# Tuning a minibinder against a Plesiomonas UPF0149 protein

The starting design is a 63-residue minibinder that lays a short loop and two helices against UPF0149 protein PLESHI_13976 from Plesiomonas shigelloides. Every structure and binding outcome here is computed, not measured.

Target: MNTSALPDYSSLTASLMAEGIAISAAELHGLLSGLLCGGIKDDSWQVWMHDLTNDGQAYPSELAKVARTMYLQIKQTLNEEEFGFSLLLPEDDESVFDRVDALAEWVSQFLVGLGVAQPGLKKGHAEVGEMIDDLTSISQLGYDLDEDQEELEQSLEEVAEYVRMGAMLCFNTFACAPLVGENAKPTLH

Starting binder: SRRIMLRDLLPYVKEYRKKREEVIEKAEEEMGELGEEEEKELRRKVMRLLMPIFREEFRKARQ

Structure prediction before any mutation:
Amino acid sequence: MNTSALPDYSSLTASLMAEGIAISAAELHGLLSGLLCGGIKDDSWQVWMHDLTNDGQAYPSELAKVARTMYLQIKQTLNEEEFGFSLLLPEDDESVFDRVDALAEWVSQFLVGLGVAQPGLKKGHAEVGEMIDDLTSISQLGYDLDEDQEELEQSLEEVAEYVRMGAMLCFNTFACAPLVGENAKPTLH
Amino acid sequence: SRRIMLRDLLPYVKEYRKKREEVIEKAEEEMGELGEEEEKELRRKVMRLLMPIFREEFRKARQ
Repeated sequence: MNTSALPDYSSLTASLMAEGIAISAAELHGLLSGLLCGGIKDDSWQVWMHDLTNDGQAYPSELAKVARTMYLQIKQTLNEEEFGFSLLLPEDDESVFDRVDALAEWVSQFLVGLGVAQPGLKKGHAEVGEMIDDLTSISQLGYDLDEDQEELEQSLEEVAEYVRMGAMLCFNTFACAPLVGENAKPTLH
Repeated sequence: SRRIMLRDLLPYVKEYRKKREEVIEKAEEEMGELGEEEEKELRRKVMRLLMPIFREEFRKARQ
């Protein structure tokens, strides 16, 4: 599903490349989604984005506005009950092979962002741990060029939906923690 | 670790889609024909409910 709230995939990927930022629109969207699903709630997402994608250098002003808009859209849609969160991938009329590559790239960067936000990733969350194993496999997903493309498109669609649901599971597990801090042992004087 | 090929998932995806269509068909018998957005929402809910089953199929594909 293409939403008017997300930037055009090809345009964003071209803009990133023109500025020497060697990632695709899927990789950027995946990274920001991973940071949010891992529980980042403050402005540190910009520092992480610059460190992980641009050698610590700030994005040029117009790209920074696009990234911020995308970050806010991800945040808003992850918090909605209407299942508005979507992956940013090449359009359905693009090659299924390009779309599979983009999905794997999305997942790879999602896991990077998640791991940065949650260094103890699998602790105490067996279901999330199994999902992360699946996502790791999907980040390495392959294909043969001689396959029936229509059937591959059907499989890609379901795998992409599985990834979307996996991201939301991570969000509900890590980002929806209680507002109160951990109970701490009283300090004695 | 073993690389998963998209073609290796095809049998599992086909079985999942068959189960999903059965659920949608029953929903349409109860509530009438669904619009495009309603059908999309139902598909997302069905994936959520069947996610453990889909995850088990991924586990088999990794063998």

The binder's N-terminal stretch forms backbone hydrogen bonds with target Gly142. Its first helix offers basic side chains to an acidic strip running from target Asp144 to Glu158. Its second rests Met51, Phe54 and Phe58 around target Tyr162.

## Round 1: F54N

Binder Phe54 lies against target Glu158 and Tyr162. The predicted affinity with F54N trails that of the parent, meaning the best design so far. The variant has no reliable pose, probably because small, polar asparagine cannot replace the ring's hydrophobic packing.

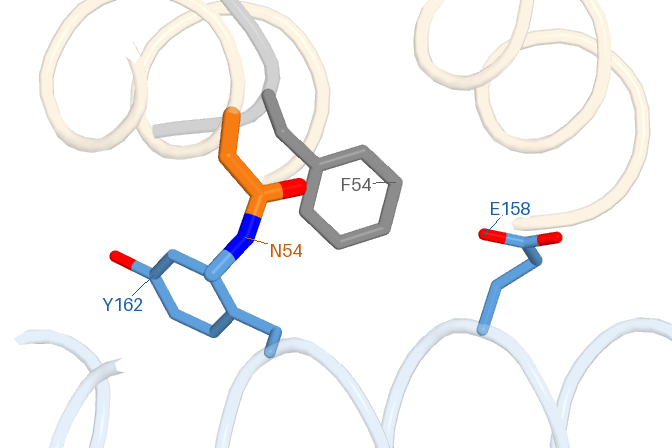
F54N, with the old side chain in gray, the new one in orange, and target Glu158 and Tyr162 in blue. These views use one predicted model apiece and draw its polar contacts as dashes; the text counts only contacts that most of the models share.

## Round 2: L10P+R59M

Leu10, in the first helix, rests on target Glu151, while Arg59, in the second, grazes Glu130. The L10P+R59M form is predicted to perform worse than the parent. Its placement is uncertain. Proline may disrupt the helix, though the pair hides each mutation's share.

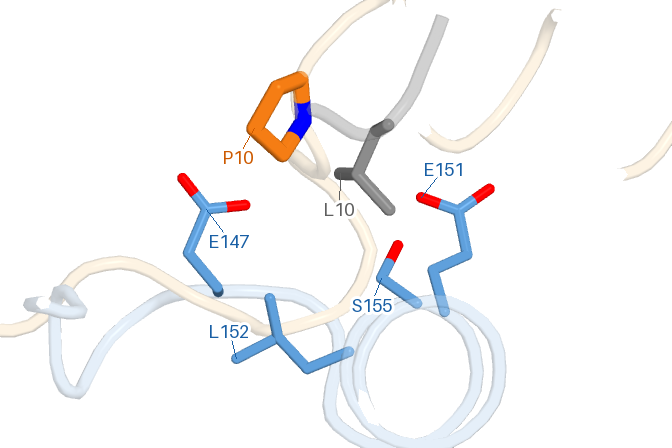
L10P, overlaid on the parent's pose, with target Glu147, Glu151, Leu152 and Ser155.

## Round 3: L10K+R17K

Leu10 changes again, now with Arg17, which forms salt bridges to target Glu157 and Glu158. L10K+R17K yields a binder expected to grip less firmly than the parent. No clear pose emerges. Lysine may be a poor substitute for leucine's packing, arginine's broad charged tip, or both.

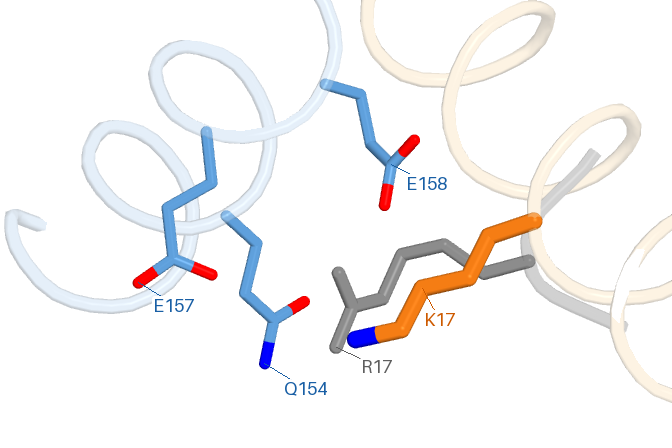
R17K beside target Gln154, Glu157 and Glu158.

## Round 4: V13M

Val13 sits in the first helix against target Ser155 and Glu158. The binder bearing V13M is predicted to engage far more tightly than the parent, and replaces it.

Met13 itself only brushes Glu158. Binder Arg17, however, trades target Glu157 for a salt bridge to Glu151 and a hydrogen bond to Ser155, while Lys14 and Arg55 lose salt bridges. The benefit may come from this rearrangement.

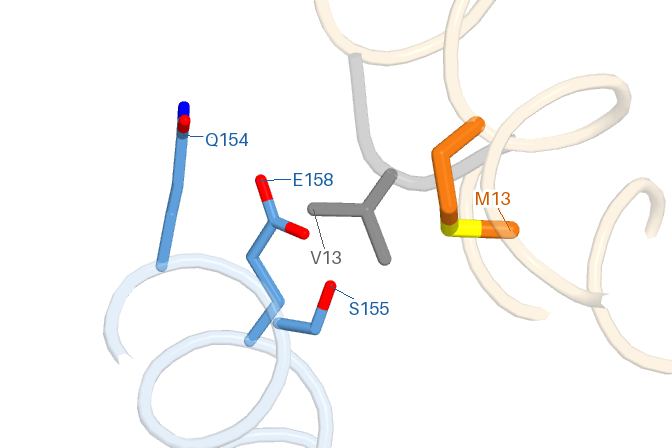
V13M beside target Gln154, Ser155 and Glu158.

## Round 5: L6I+R20K

Leu6 nestles among target Val100, Leu141, Leu152 and Ser155, and Arg20 pairs with Glu158. Compared with the parent, the computed outcome of L6I+R20K is positive for binding, so both carry forward.

Ile6 lets go of Ser155 but keeps the hydrophobic contacts and the backbone bond to Gly142, while Lys20 preserves the salt bridge. These conservative swaps may refine the fit, but neither can be credited alone.

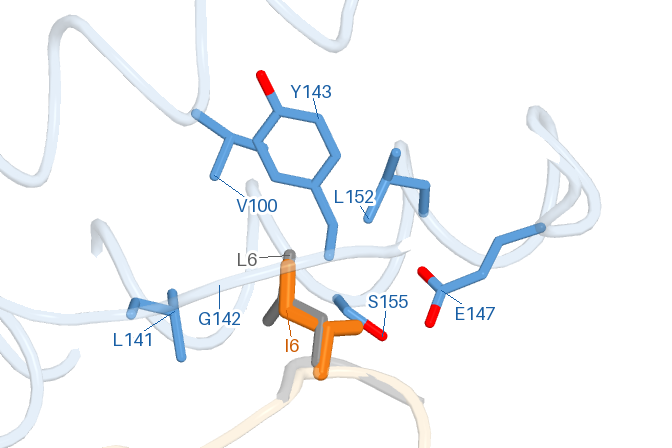
L6I among target residues including Val100, Leu141, Gly142 and Leu152.

## Round 6: F54I

Phe54 now touches target Glu158, Val159 and Tyr162. Against the parent, the F54I variant roughly ties on predicted affinity, and phenylalanine stays. Ile54 retains only Tyr162, but the binder shifts and Ile6 reaches target Ser155 and Val159. Hydrophobic character seems to matter more at position 54 than an aromatic ring.

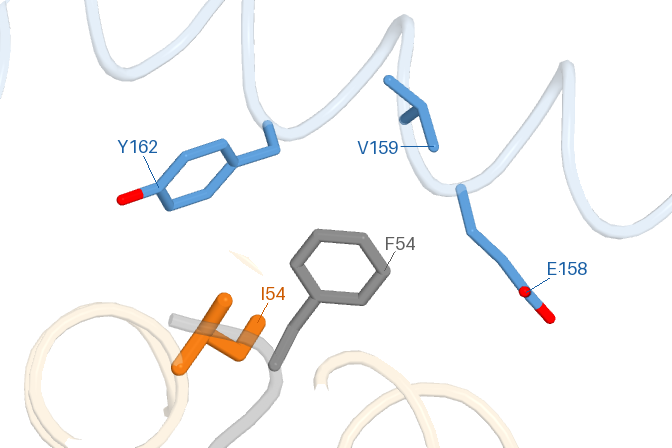
F54I beside target Glu158, Val159 and Tyr162.

## Round 7: R17M

Arg17 bridges target Glu151 and Glu158, leans on Gln154 and hydrogen-bonds to Ser155. The modelled affinity with R17M falls far below the parent's. The variant cannot be placed with confidence. Methionine is long but uncharged, so losing the salt bridges is the likely cost.

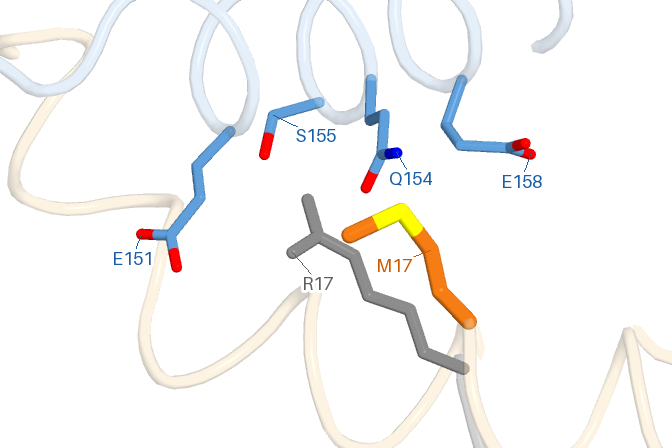
R17M beside target Glu151, Gln154, Ser155 and Glu158.

## Round 8: R17L

Leucine now replaces the same arginine amid the target's glutamates. The R17L form performs far worse than the parent in the prediction. Again there is no dependable pose, which strengthens the inference that this acidic patch needs a charged partner.

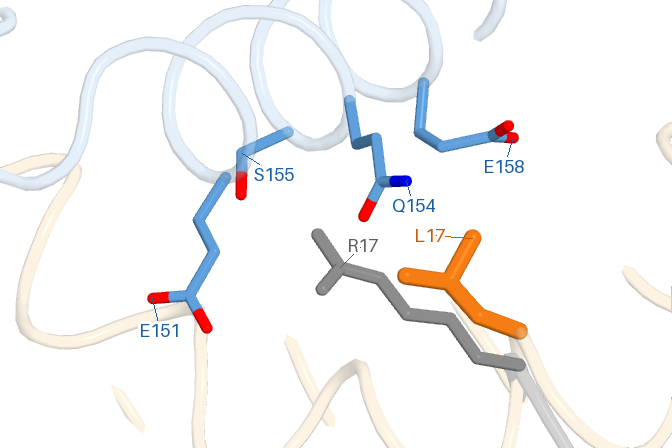
R17L beside target Glu151, Gln154, Ser155 and Glu158.

## Round 9: F58Y

Phe58, late in the second helix, contacts target Asp134, Ile138 and Tyr162. F58Y yields a binder predicted to grip far less firmly than the parent. Tyr58 loses Tyr162, the pose moves, and binder Arg17 parts from target Glu151. The added hydroxyl may be hard to accommodate here.

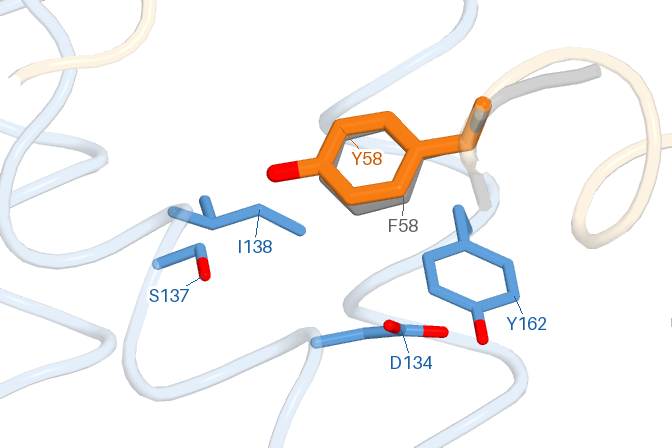
F58Y beside target Asp134, Ser137, Ile138 and Tyr162.

## Round 10: R7Y

Arg7 ties the first helix to a target loop through a salt bridge with Asp144 and a backbone hydrogen bond with Glu147. The binder bearing R7Y is expected to engage less tightly than the parent. Tyr7 simply rests against Glu147, suggesting that packing cannot replace charge pairing at this loop.

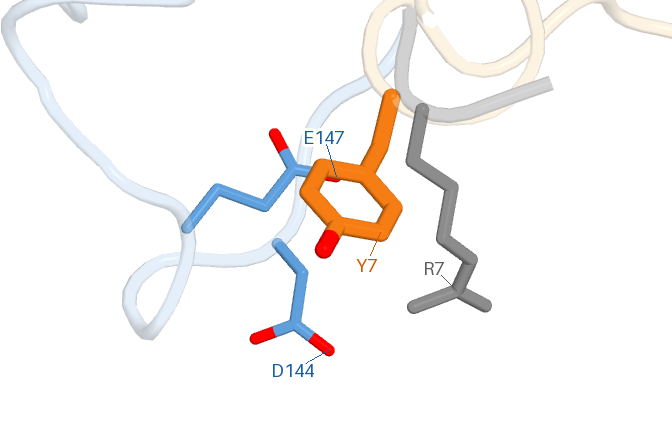
R7Y beside target Asp144 and Glu147.

## Round 11: R62H

Near the binder's C-terminus, Arg62 touches target Asp133 and forms a salt bridge with Asp134. Relative to the parent, the computed effect of R62H is strongly negative for binding. His62 meets Ser137 instead. Shorter and mostly neutral, histidine probably suits these aspartates poorly.

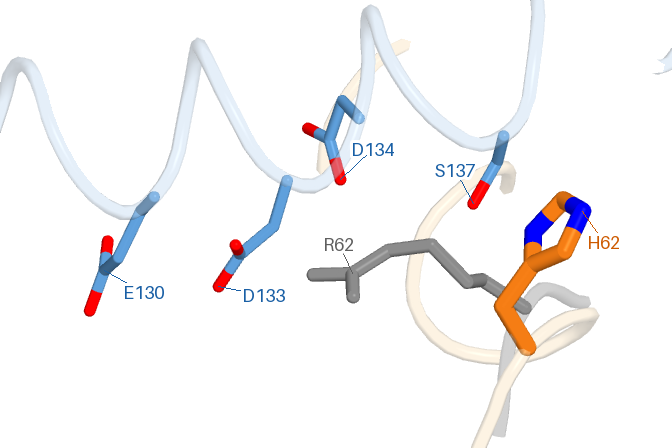
R62H beside target Glu130, Asp133, Asp134 and Ser137.

## Round 12: M13V

Met13, which only skims target Glu158, reverts to valine. Against the parent, the M13V variant wins on predicted affinity and is kept.

Val13 again lies against Ser155 and Glu158. The pose shifts, bringing binder Ile6 to target Ser155 and Leu156, and Arg17 back to Glu157. Both directions of this swap have now helped, so the preference may depend on the intervening L6I+R20K.

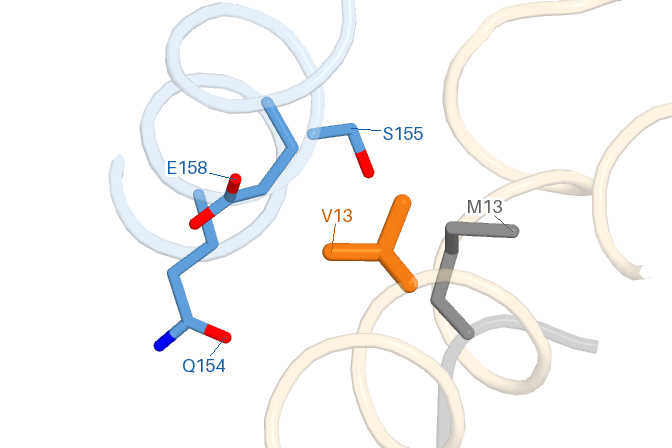
M13V beside target Gln154, Ser155 and Glu158.

## Round 13: R44F

Arg44, in the second helix, pairs with target Glu82 and leans on Phe83. The predicted affinity with R44F trails the parent's by a wide margin. Phe44 keeps both neighbors and adds target Arg164, Met165 and Met168. In this pose, the extra packing apparently fails to offset the lost salt bridge and contacts lost by binder Met47 and Met51.

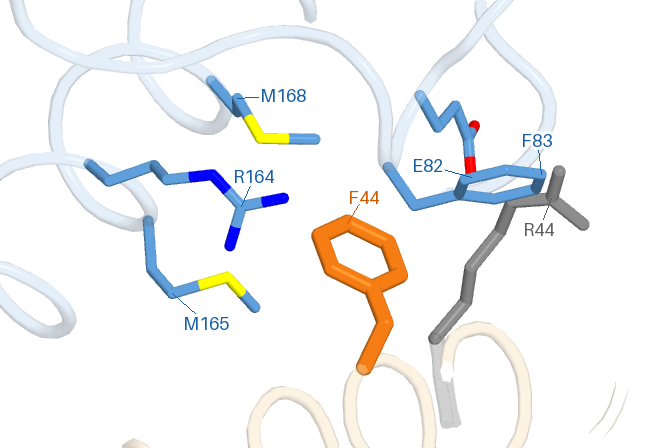
R44F, with the parent overlaid on the new pose, beside target Glu82, Phe83, Arg164, Met165 and Met168.

## Round 14: R43H+F54H

Arg43 rests on target Phe83, and Phe54 on Glu158, Val159 and Tyr162. The R43H+F54H form is predicted to perform far worse than the parent. His43 hardly reaches target Glu81, while His54 hydrogen-bonds to the Glu158 backbone and exchanges Val159 for Glu161. A penalty for polarity at position 54 would fit the earlier rounds, though R43H could also be responsible.

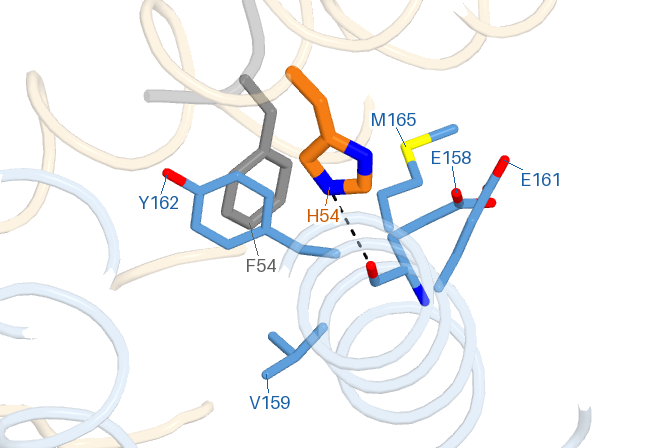
F54H beside target Glu158, Val159, Glu161, Tyr162 and Met165.

## Round 15: R3D+F58R

Arg3, in the opening loop, hydrogen-bonds to the backbone of target Gln140, and Phe58 covers Asp134, Ser137 and Ile138. R3D+F58R yields a binder expected to grip far less firmly than the parent. No convincing pose appears. Aspartate may be repelled by the acidic target, or arginine may sit badly against Ile138.

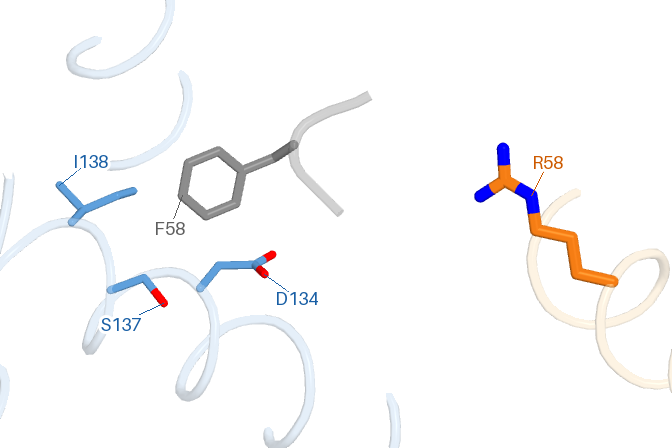
F58R, overlaid on the parent's pose, with target Asp134, Ser137 and Ile138.

## Round 16: I6L+K40E

Ile6 tucks among target Leu141, Tyr143, Leu152, Ser155 and Leu156, while Lys40, in the second helix, grazes Phe83. The binder bearing I6L+K40E is predicted to engage far less tightly than the parent. Its pose is unresolved. Earlier designs dock with Leu6, which casts suspicion on the added negative charge, but either mutation could contribute.

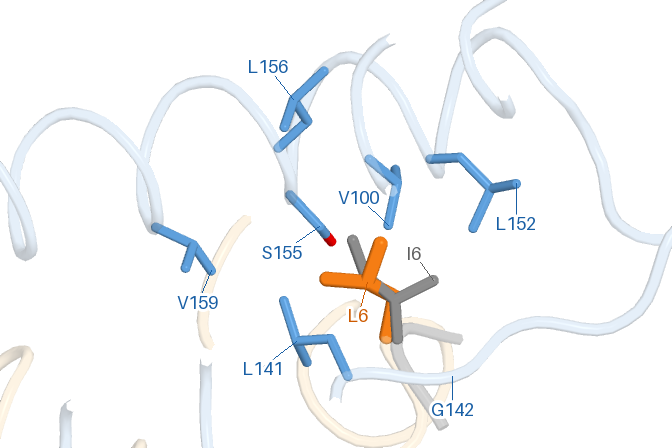
I6L among target residues including Leu141, Leu152, Ser155 and Leu156.

## Round 17: R44F+P52R

Arg44, the partner of target Glu82 and Phe83, changes together with Pro52, a second-helix residue with no lasting target contact. Against the parent, the computed outcome of R44F+P52R is positive for binding, and both are kept.

Phe44 now touches target Asn172, binder Met47 and Arg48 reach Leu169, and Met51 reaches Gly166. Since R44F alone hurts this same parent, P52R makes the difference, although Arg52 has no stable contact either. Removing proline may let the helix settle differently against the target.

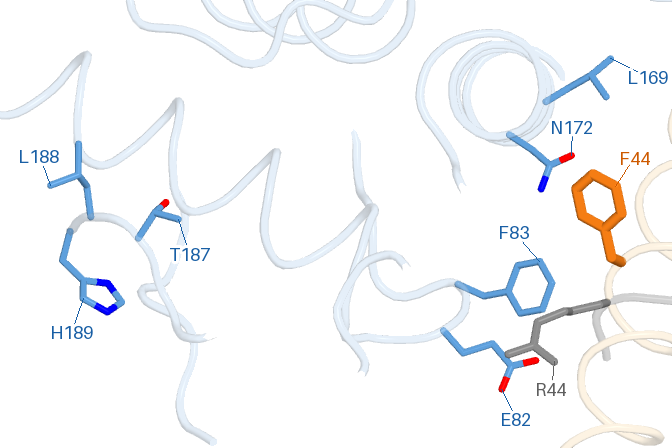
R44F with target residues including Glu82, Phe83, Leu169 and Asn172.

## Round 18: K20L

Lys20, in the first helix, forms a salt bridge with target Glu158. Against the parent, the K20L variant loses heavily on predicted affinity. Leu20 makes no persistent contact. Arginine and lysine both reach Glu158, so positive charge is probably what this position needs.

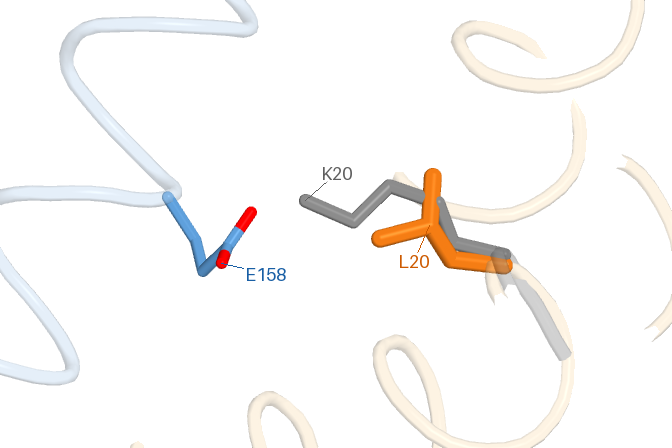
K20L beside target Glu158.

## The resulting design: L6I+R20K+R44F+P52R

The best design comes from round 17. It has a confidently modelled interface and is predicted to bind far better than the start.

Final binder: SRRIMIRDLLPYVKEYRKKKEEVIEKAEEEMGELGEEEEKELRFKVMRLLMRIFREEFRKARQ

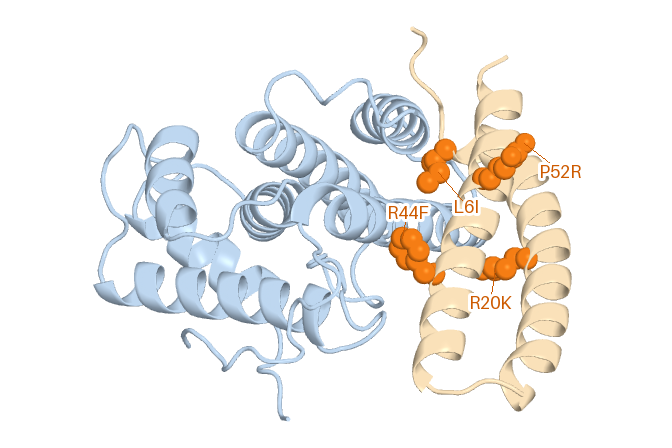
The final complex, with the target in pale blue, the binder in pale orange, and side chains that differ from the start as orange spheres.

## What this target wants

The predictions favor positive charge facing the target's acidic surface: arginine at binder positions 7, 17 and 62, and lysine or arginine at 20. Every neutral replacement tried at these sites lowers predicted binding.

They also favor hydrophobic anchors. Ile6 sits by target Leu152 and Leu156, with its backbone bonded to Gly142, and Met47 and Met51 cover the patch around target Met165 and Leu169. Position 54 accepts phenylalanine or isoleucine, whereas 58 prefers phenylalanine even over tyrosine. Polar side chains at either position look best avoided, as does, more tentatively, added negative charge or proline within the helices.

Other preferences depend on context. Position 13 favors valine in the later background, and phenylalanine at 44 is favored only alongside P52R.